The site on this bacterial plasmid stabilization system protein poses a mixed chemical problem. Its strands present largely nonpolar side chains, while the adjoining helix and loops bring polar and charged groups close by, so a binder must cover the former without stripping water from the latter and leaving them unpaired. The binder here is a 124-residue nanobody, numbered sequentially rather than by an antibody scheme. All structures are computed, and every outcome reflects a model's assessment of the interface, not a measurement.

Target sequence: MPQLIWTPAALQDIQRLYRFLAEKDLNSAKRAVATIRHSVNILAHQPQVGRPVEEMDTEFREWPIDFGNSGYIALYHFDGHTAVLLAVRHQSEAGY

Starting nanobody: QVQLVETGGGLVQPGGSLRLSCTASGFTLSTGEMTWVRQAPGKGLEWLSGIILKLRFKSYADSVKGRFTISRDNAKNTLYLQMNSLQPDDTAVYFCARNEELKDTGIPFDFDYWGQGTQVTVSS

This is the structural model for those sequences.
């Protein structure tokens, strides 16, 4: 069964995204983190649902995460056995 | 027996550069993850950069992105951290750390092996 592994970089991204929102609205920050964690859980069961990233090897995939009028993008790698969450960013951020 | 030994620390002026080395023994730099972490005087640990070796995927903390570069030399079994544009608040002990397999524990700084650290001091 595929497993979703969180890298240190992905955990740091969650903290960064939380701090950005918490300065404005602590409840929104908590909901955003909960939404991200809930949404990426599908990758532990169906790791092939994300789309390939054009500029990366075929095992790298992106998974969009809706939140209000905006969203986040999770970058992960799936080798047929293990899904590894590499990064999370707001959809308006540049690159990884 | 797995060991990590950091070298390359020292005193440097603001704006200067250093390259840290982490020489590994007891394993090859082909699987798992390698990480650079620092600890400034009187402060907690700060994650700086990591590489997932099989994926060749590199990542950086925002505080060092664009200034620091992680790399490896498999022939020398050595991990590097090239540090450019150093400033006084980069003063810290720098550690390399390793997990043989990627972990899903949620515990910060949960690495199987740590080096002894090397001091970097940025002062005019």
């Amino acid at each position: 069964m595929p497993q979703l592994i969180w890298t240190p970089a992905a955990l740091q991204d969650i903290q960064r995204l939380y701090r950005f929102l918490a300065e404005k609205d602590l409840n929104s920050a908590k909901r955003a983190v909960a939404t991200i964690r809930h949404s990426v859980n599908i990758l532990a069961h169906q790791p092939q649902v994300g789309r390939p990233v054009e500029e990366m090897d075929t095992e790298f995939r992106e998974w969009p995460i809706d939140f209000g009028n905006s969203g986040y993008i999770a970058l992960y790698h799936f080798d047929g056995h293990t899904a590894v969450l590499l990064a999370v960013r707001h959809q308006s951020e540049a690159g990884y | 027996q797995v060991q990590l030994v950091e070298t390359g620390g020292g005193l440097v002026q603001p704006g200067g550069s250093l390259r840290l080395s982490c020489t590994a023994s007891g394993f090859t730099l082909s699987t798992g993850e390698m990480t650079w972490v620092r600890q400034a005087p009187g402060k907690g640990l700060e994650w700086l950069s990591g590489i997932i070796l099989k994926l060749r995927f590199k990542s950086y903390a925002d505080s060092v992105k664009g200034r620091f570069t992680i790399s490896r030399d498999n022939a020398k079994n050595t991990l590097y951290l090239q540090m450019n544009s150093l400033q006084p608040d980069d003063t810290a002990v720098y550690f390399c750390a390793r997990n043989e397999e990627l972990k899903d524990t949620g515990i910060p700084f949960d690495f199987d092996y740590w080096g002894q650290g090397t001091q970097v001091t940025v002062s005019s």

In the starting model, the binder's CDR2 loop places L55 against target H77 and F57 against target F60, L75 and L86. In CDR3, L102 and D104 meet target I5. Binder E33, W47, D62 and F111 face the target helix.

## Step 1: D104→S

The D104→S variant shows better predicted binding and is carried forward. In CDR3, the aspartate rests against target I5, whereas serine only grazes target Q3, L4 and I5. The gain may come from no longer holding a carboxylate against a nonpolar side chain.

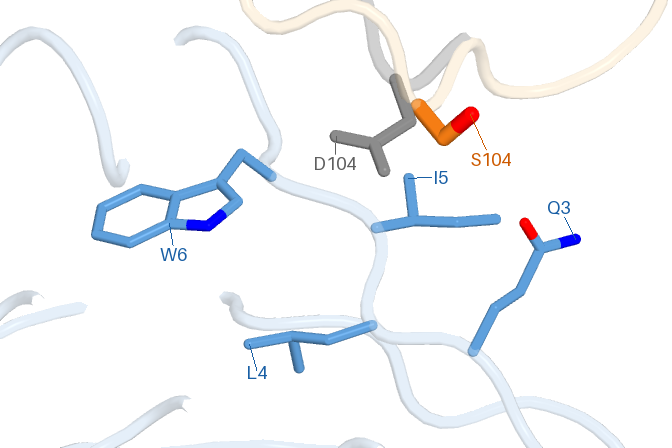
D104→S beside target Q3, L4, I5 and W6, with the old side chain gray, the new one orange and target residues blue. Throughout, dashed lines are the polar contacts of just the one model drawn; the discussion ignores those that don't recur across predictions.

## Step 2: L53→F

In the computational screen, L53→F is predicted to strengthen binding, and it is kept. Neither residue at this CDR2 position holds a steady contact with the target, so the contacts do not explain the gain.

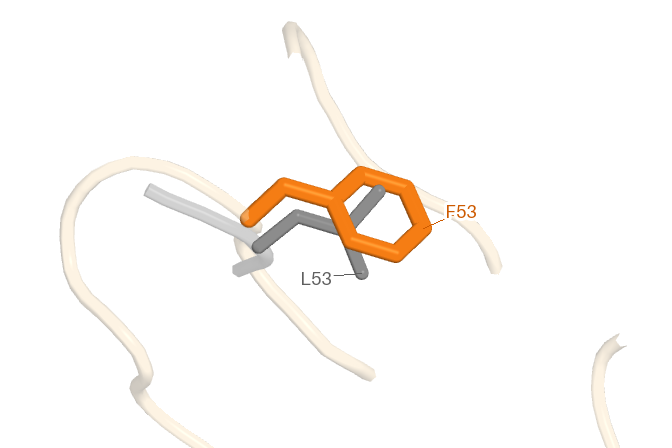
L53→F, with no target residue near enough to draw.

## Step 3: I52→S

Against the best design so far, I52→S is predicted to underperform by a wide margin and is dropped. The CDR2 isoleucine lightly touches target T7 and L86, and serine loses both. Binder L55 gains contact with target V84, and binder R56 a salt bridge to target D57, without compensating. The isoleucine may matter more for supporting its loop than for touching the target.

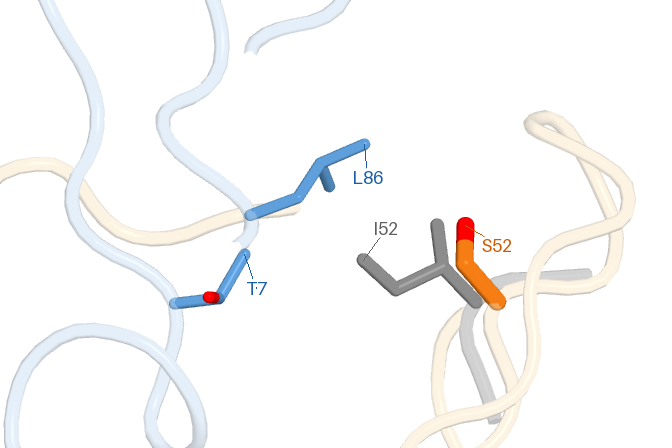
I52→S beside target T7 and L86.

## Step 4: S104→K

The S104→K variant shows essentially unchanged predicted binding, so serine stays. In the current model serine hydrogen-bonds to target Q3. Lysine keeps such a bond and also lies against target Q3 and I5, a gain perhaps offset by the cost of ordering a long, flexible chain.

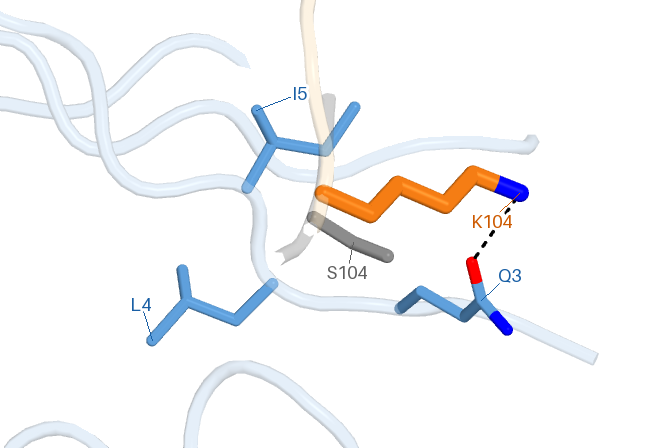
S104→K beside target Q3, L4 and I5.

## Step 5: L55→V

The screen predicts that L55→V weakens binding, and leucine is retained. In CDR2, leucine sits against target H77 and L86, while valine touches both and target F60 as well. The contacts do not account for the loss, although a shorter, β-branched side chain may fit less snugly.

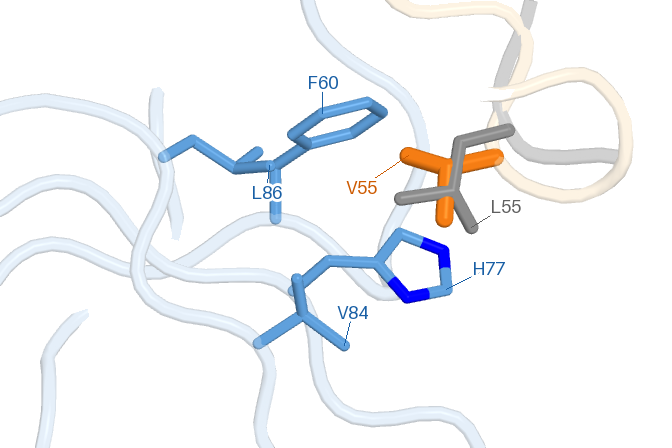
L55→V among target F60, H77, V84 and L86.

## Step 6: F57→D

F57→D ranks below the best design so far in predicted binding and is set aside. The CDR2 ring covers target L75 and L86, but aspartate scarcely reaches target L86. Contacts shift elsewhere too: binder K103 and G106 gain backbone hydrogen bonds with target W6 and R37, respectively, while binder D62 stops packing against target R16. Replacing an aromatic ring with a charge on a nonpolar patch is the likely cost.

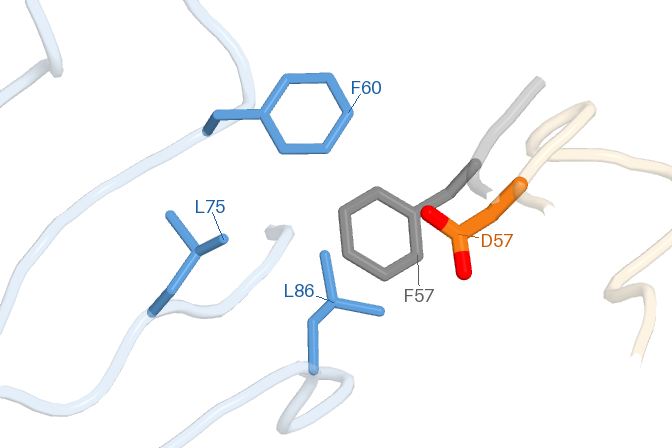
F57→D facing target F60, L75 and L86.

## Step 7: I52→L + S104→T

The I52→L + S104→T variant shows poorer predicted binding, and neither edit is kept. Leucine retains light contact with target T7 and L86 and brushes target V84. Threonine leans on target Q3 and I5 but lacks serine's hydrogen bond to the glutamine. Either edit could be responsible.

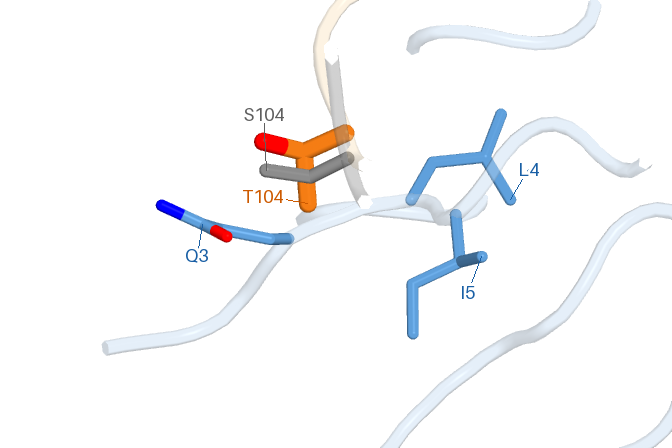
S104→T beside target Q3, L4 and I5.

## Step 8: I52→W + S104→L

In the screen, I52→W + S104→L is predicted to weaken binding greatly and is discarded. The model cannot place the binder with confidence, so new contacts cannot be assigned. Tryptophan may be too bulky near target T7 and L86, and a leucine side chain cannot hydrogen-bond to target Q3, but both explanations are conjecture.

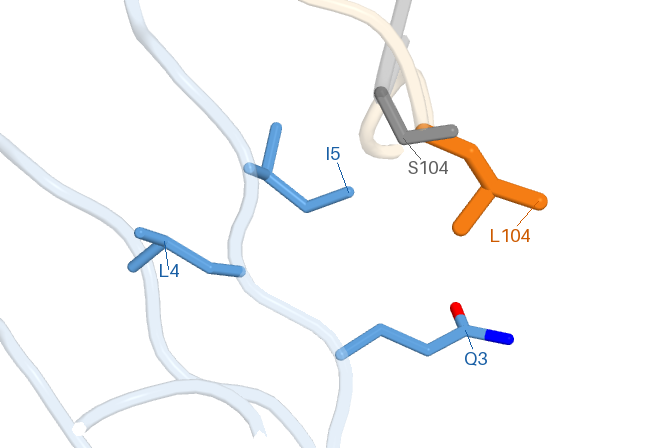
S104→L with target Q3, L4 and I5.

## Step 9: K103→Y + S104→D

K103→Y + S104→D is computed to fall far short of the best design so far and is not adopted. Beforehand, K103 in CDR3 skims target I5 and W6, and S104 hydrogen-bonds to target Q3. The variant has no reliable placement, and the loss cannot be divided between the edits.

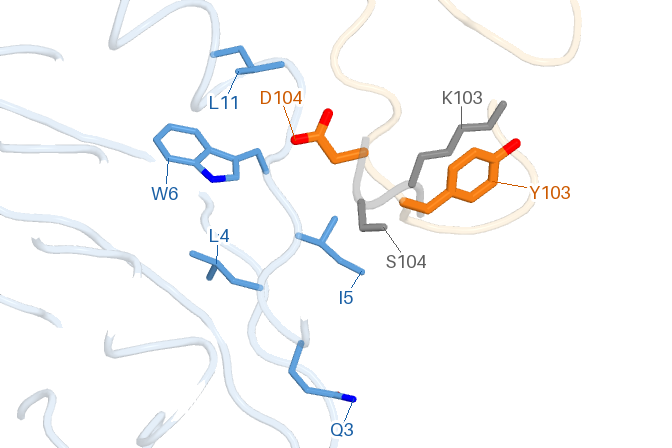
K103→Y + S104→D with target Q3, L4, I5, W6 and L11.

## Step 10: L55→Y

The L55→Y variant shows weaker modelled binding, so leucine remains. Tyrosine keeps the contact with target H77 but exchanges target L86 for V84. Together with the valine result, this suggests that leucine's particular shape matters.

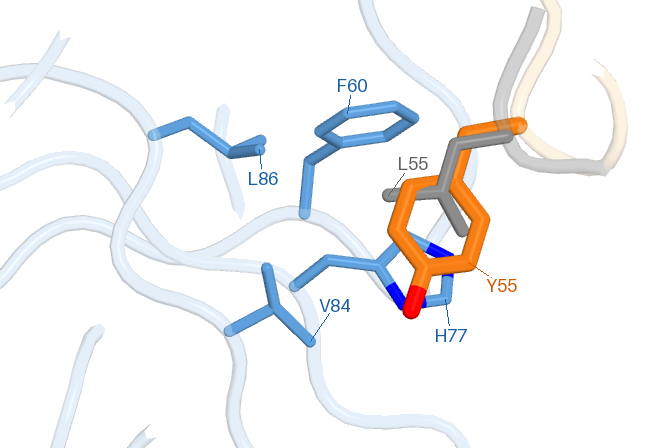
L55→Y among target F60, H77, V84 and L86.

## Step 11: L55→N

The screen predicts weaker binding for L55→N, which is dropped. The polar asparagine gives up leucine's contacts with target H77 and L86 and finds no lasting partner. In the shifted pose, binder F53 settles against target F60, H77 and V84, while binder D62 loses its packing and salt bridge with target R16. The nonpolar patch thus appears to be covered at the expense of the helix contact.

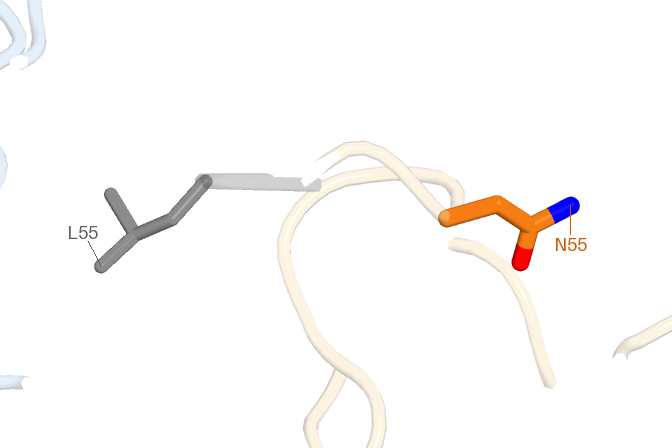
L55→N, with the old binder laid onto the new pose and no target residue near enough to draw.

## Step 12: E33→L + K58→T

E33→L + K58→T is predicted to outperform the best design so far, and both edits are carried forward. In CDR1, glutamate only grazes target P8, whereas leucine packs against it, a natural match for proline's nonpolar ring. Position 58 in CDR2 has no stable target contact before or after. Binder S104 also gains a hydrogen bond to the backbone of target W6, and binder W47 loses contact with target P8. The leucine offers the more direct explanation, but neither edit is tested alone.

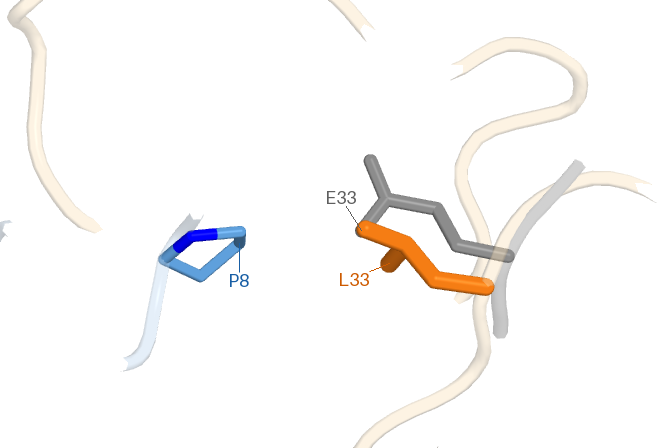
E33→L beside target P8.

## Step 13: F57→W + S104→V

The F57→W + S104→V variant shows poorer computed binding and is set aside. Tryptophan keeps phenylalanine's contacts with target F60, L75 and L86 and extends to target M56 and Y96. Valine rests on target Q3, giving up serine's hydrogen bonds to the backbone of target L4 and W6. Their loss may outweigh the wider aromatic coverage, although the tryptophan could itself be unfavorable.

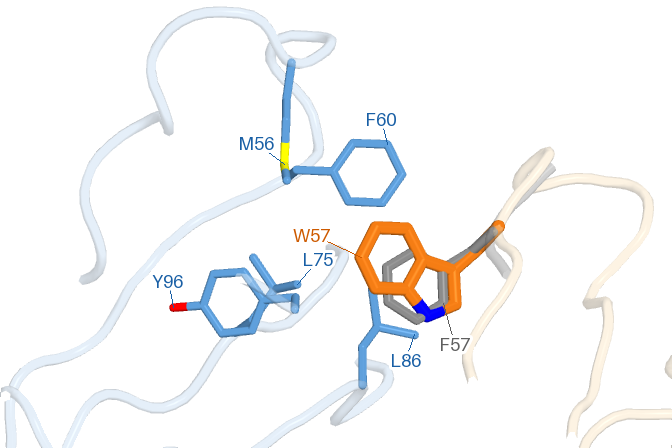
F57→W among target M56, F60, L75, L86 and Y96.

## Step 14: G106→R

In the screen, G106→R is predicted to leave binding about the same, and glycine stays. This CDR3 glycine lightly touches target L11, while arginine makes no persistent contact. Neighboring binder T105 gains a main-chain hydrogen bond with target W6. The position appears peripheral enough to accept a large side chain.

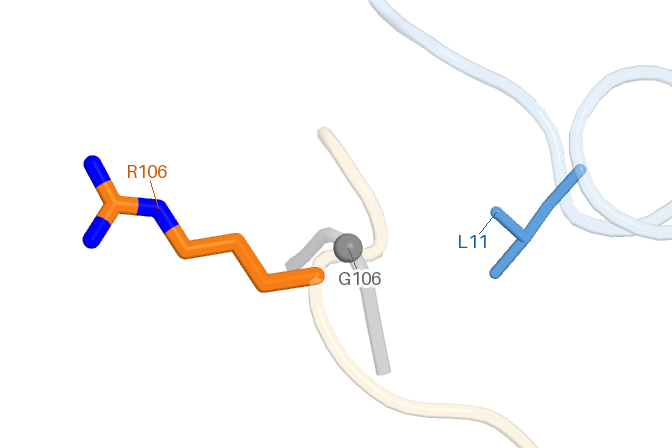
G106→R near target L11.

## Step 15: R56→I

Relative to the best design so far, R56→I is predicted to underperform and is not kept. The CDR2 arginine makes marginal contact with target D57, and isoleucine has no steady partner. Binder S104 also loses its bond to the backbone of target W6. Even a loosely held positive charge may be useful near the target's aspartate.

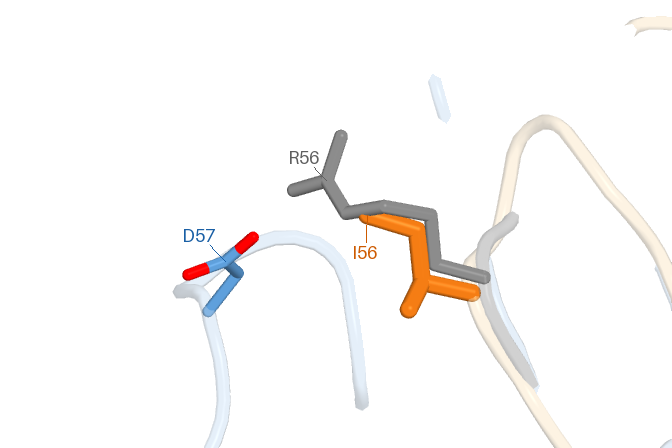
R56→I near target D57.

## Step 16: L55→Y + F57→R

The L55→Y + F57→R variant shows much poorer predicted binding and is discarded. Where leucine meets target H77, tyrosine also reaches target F60, V84 and L86. Arginine, however, keeps only target L86 from phenylalanine's patch. Binder K54 gains a salt bridge to target D79, and binder S104 loses its bond to target W6. Tyrosine alone costs less in step 10, on an earlier background, which suggests that a charge at 57 adds to the penalty.

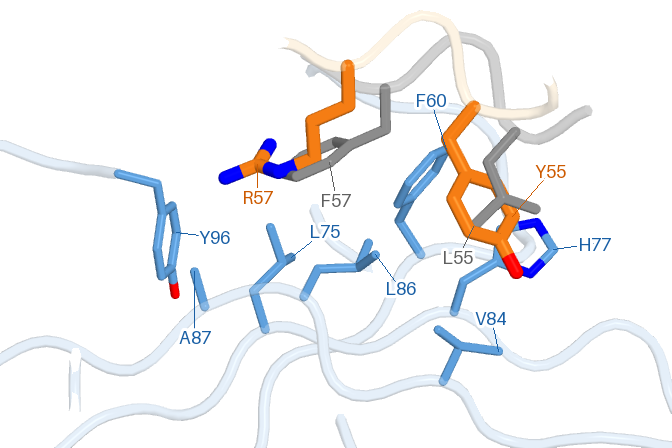
L55→Y + F57→R among target F60, L75, H77, V84, L86, A87 and Y96.

## Step 17: S104→D

The screen predicts that S104→D weakens binding, so serine is retained. Aspartate lies against target W6 but loses the hydrogen bonds to the backbone of target L4 and W6. Unlike a hydroxyl, a carboxylate cannot donate to a backbone carbonyl, which may explain the loss. The result agrees with step 1.

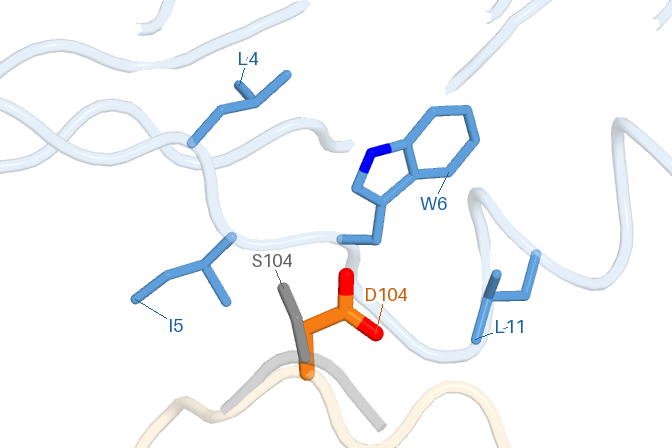
S104→D beside target L4, I5, W6 and L11.

## Final design and the target's preferences

The best design overall carries E33→L + L53→F + K58→T + D104→S. Its predicted binding is far better than that of the start, and its interface is modelled with confidence.

Final sequence: QVQLVETGGGLVQPGGSLRLSCTASGFTLSTGLMTWVRQAPGKGLEWLSGIIFKLRFTSYADSVKGRFTISRDNAKNTLYLQMNSLQPDDTAVYFCARNEELKSTGIPFDFDYWGQGTQVTVSS

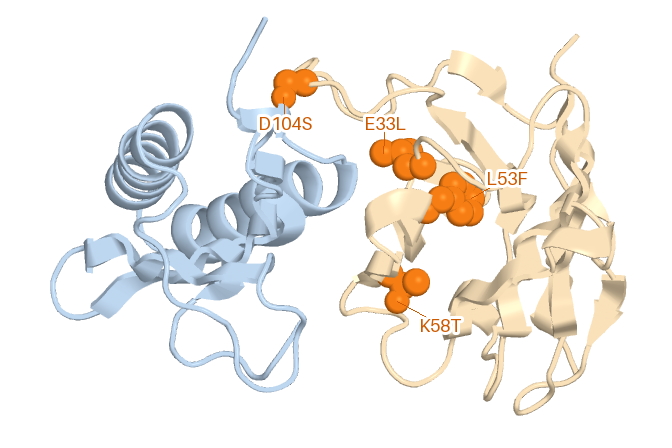
The final complex, with the target pale blue, the binder pale orange and side chains that differ from the start as orange spheres.

The predictions favor nonpolar cover for the target's strands: binder F57 on target F60, L75 and L86, binder L55 on target H77, and binder L102 on target I5 and V84. Along the helix, binder L33 and F111 meet target P8, framework W47 meets target A9 and Q12, and framework D62 forms a salt bridge with target R16, despite lying near the like charge of target E93. Binder positions 47, 62, 102 and 111 are never varied, so their preferences are untested.

At binder position 104, the predictions favor a hydrogen-bond donor: serine engages the target backbone, and lysine does about as well where it is tried. They also favor binder I52, F53 and R56, although these touch the target little or not at all. They argue against aspartate at 104, a charge at 57, serine at 52, and valine, tyrosine or asparagine at 55. On this surface, a side chain that reaches more target residues does not necessarily improve predicted binding, and matching shape and polarity appears to matter more.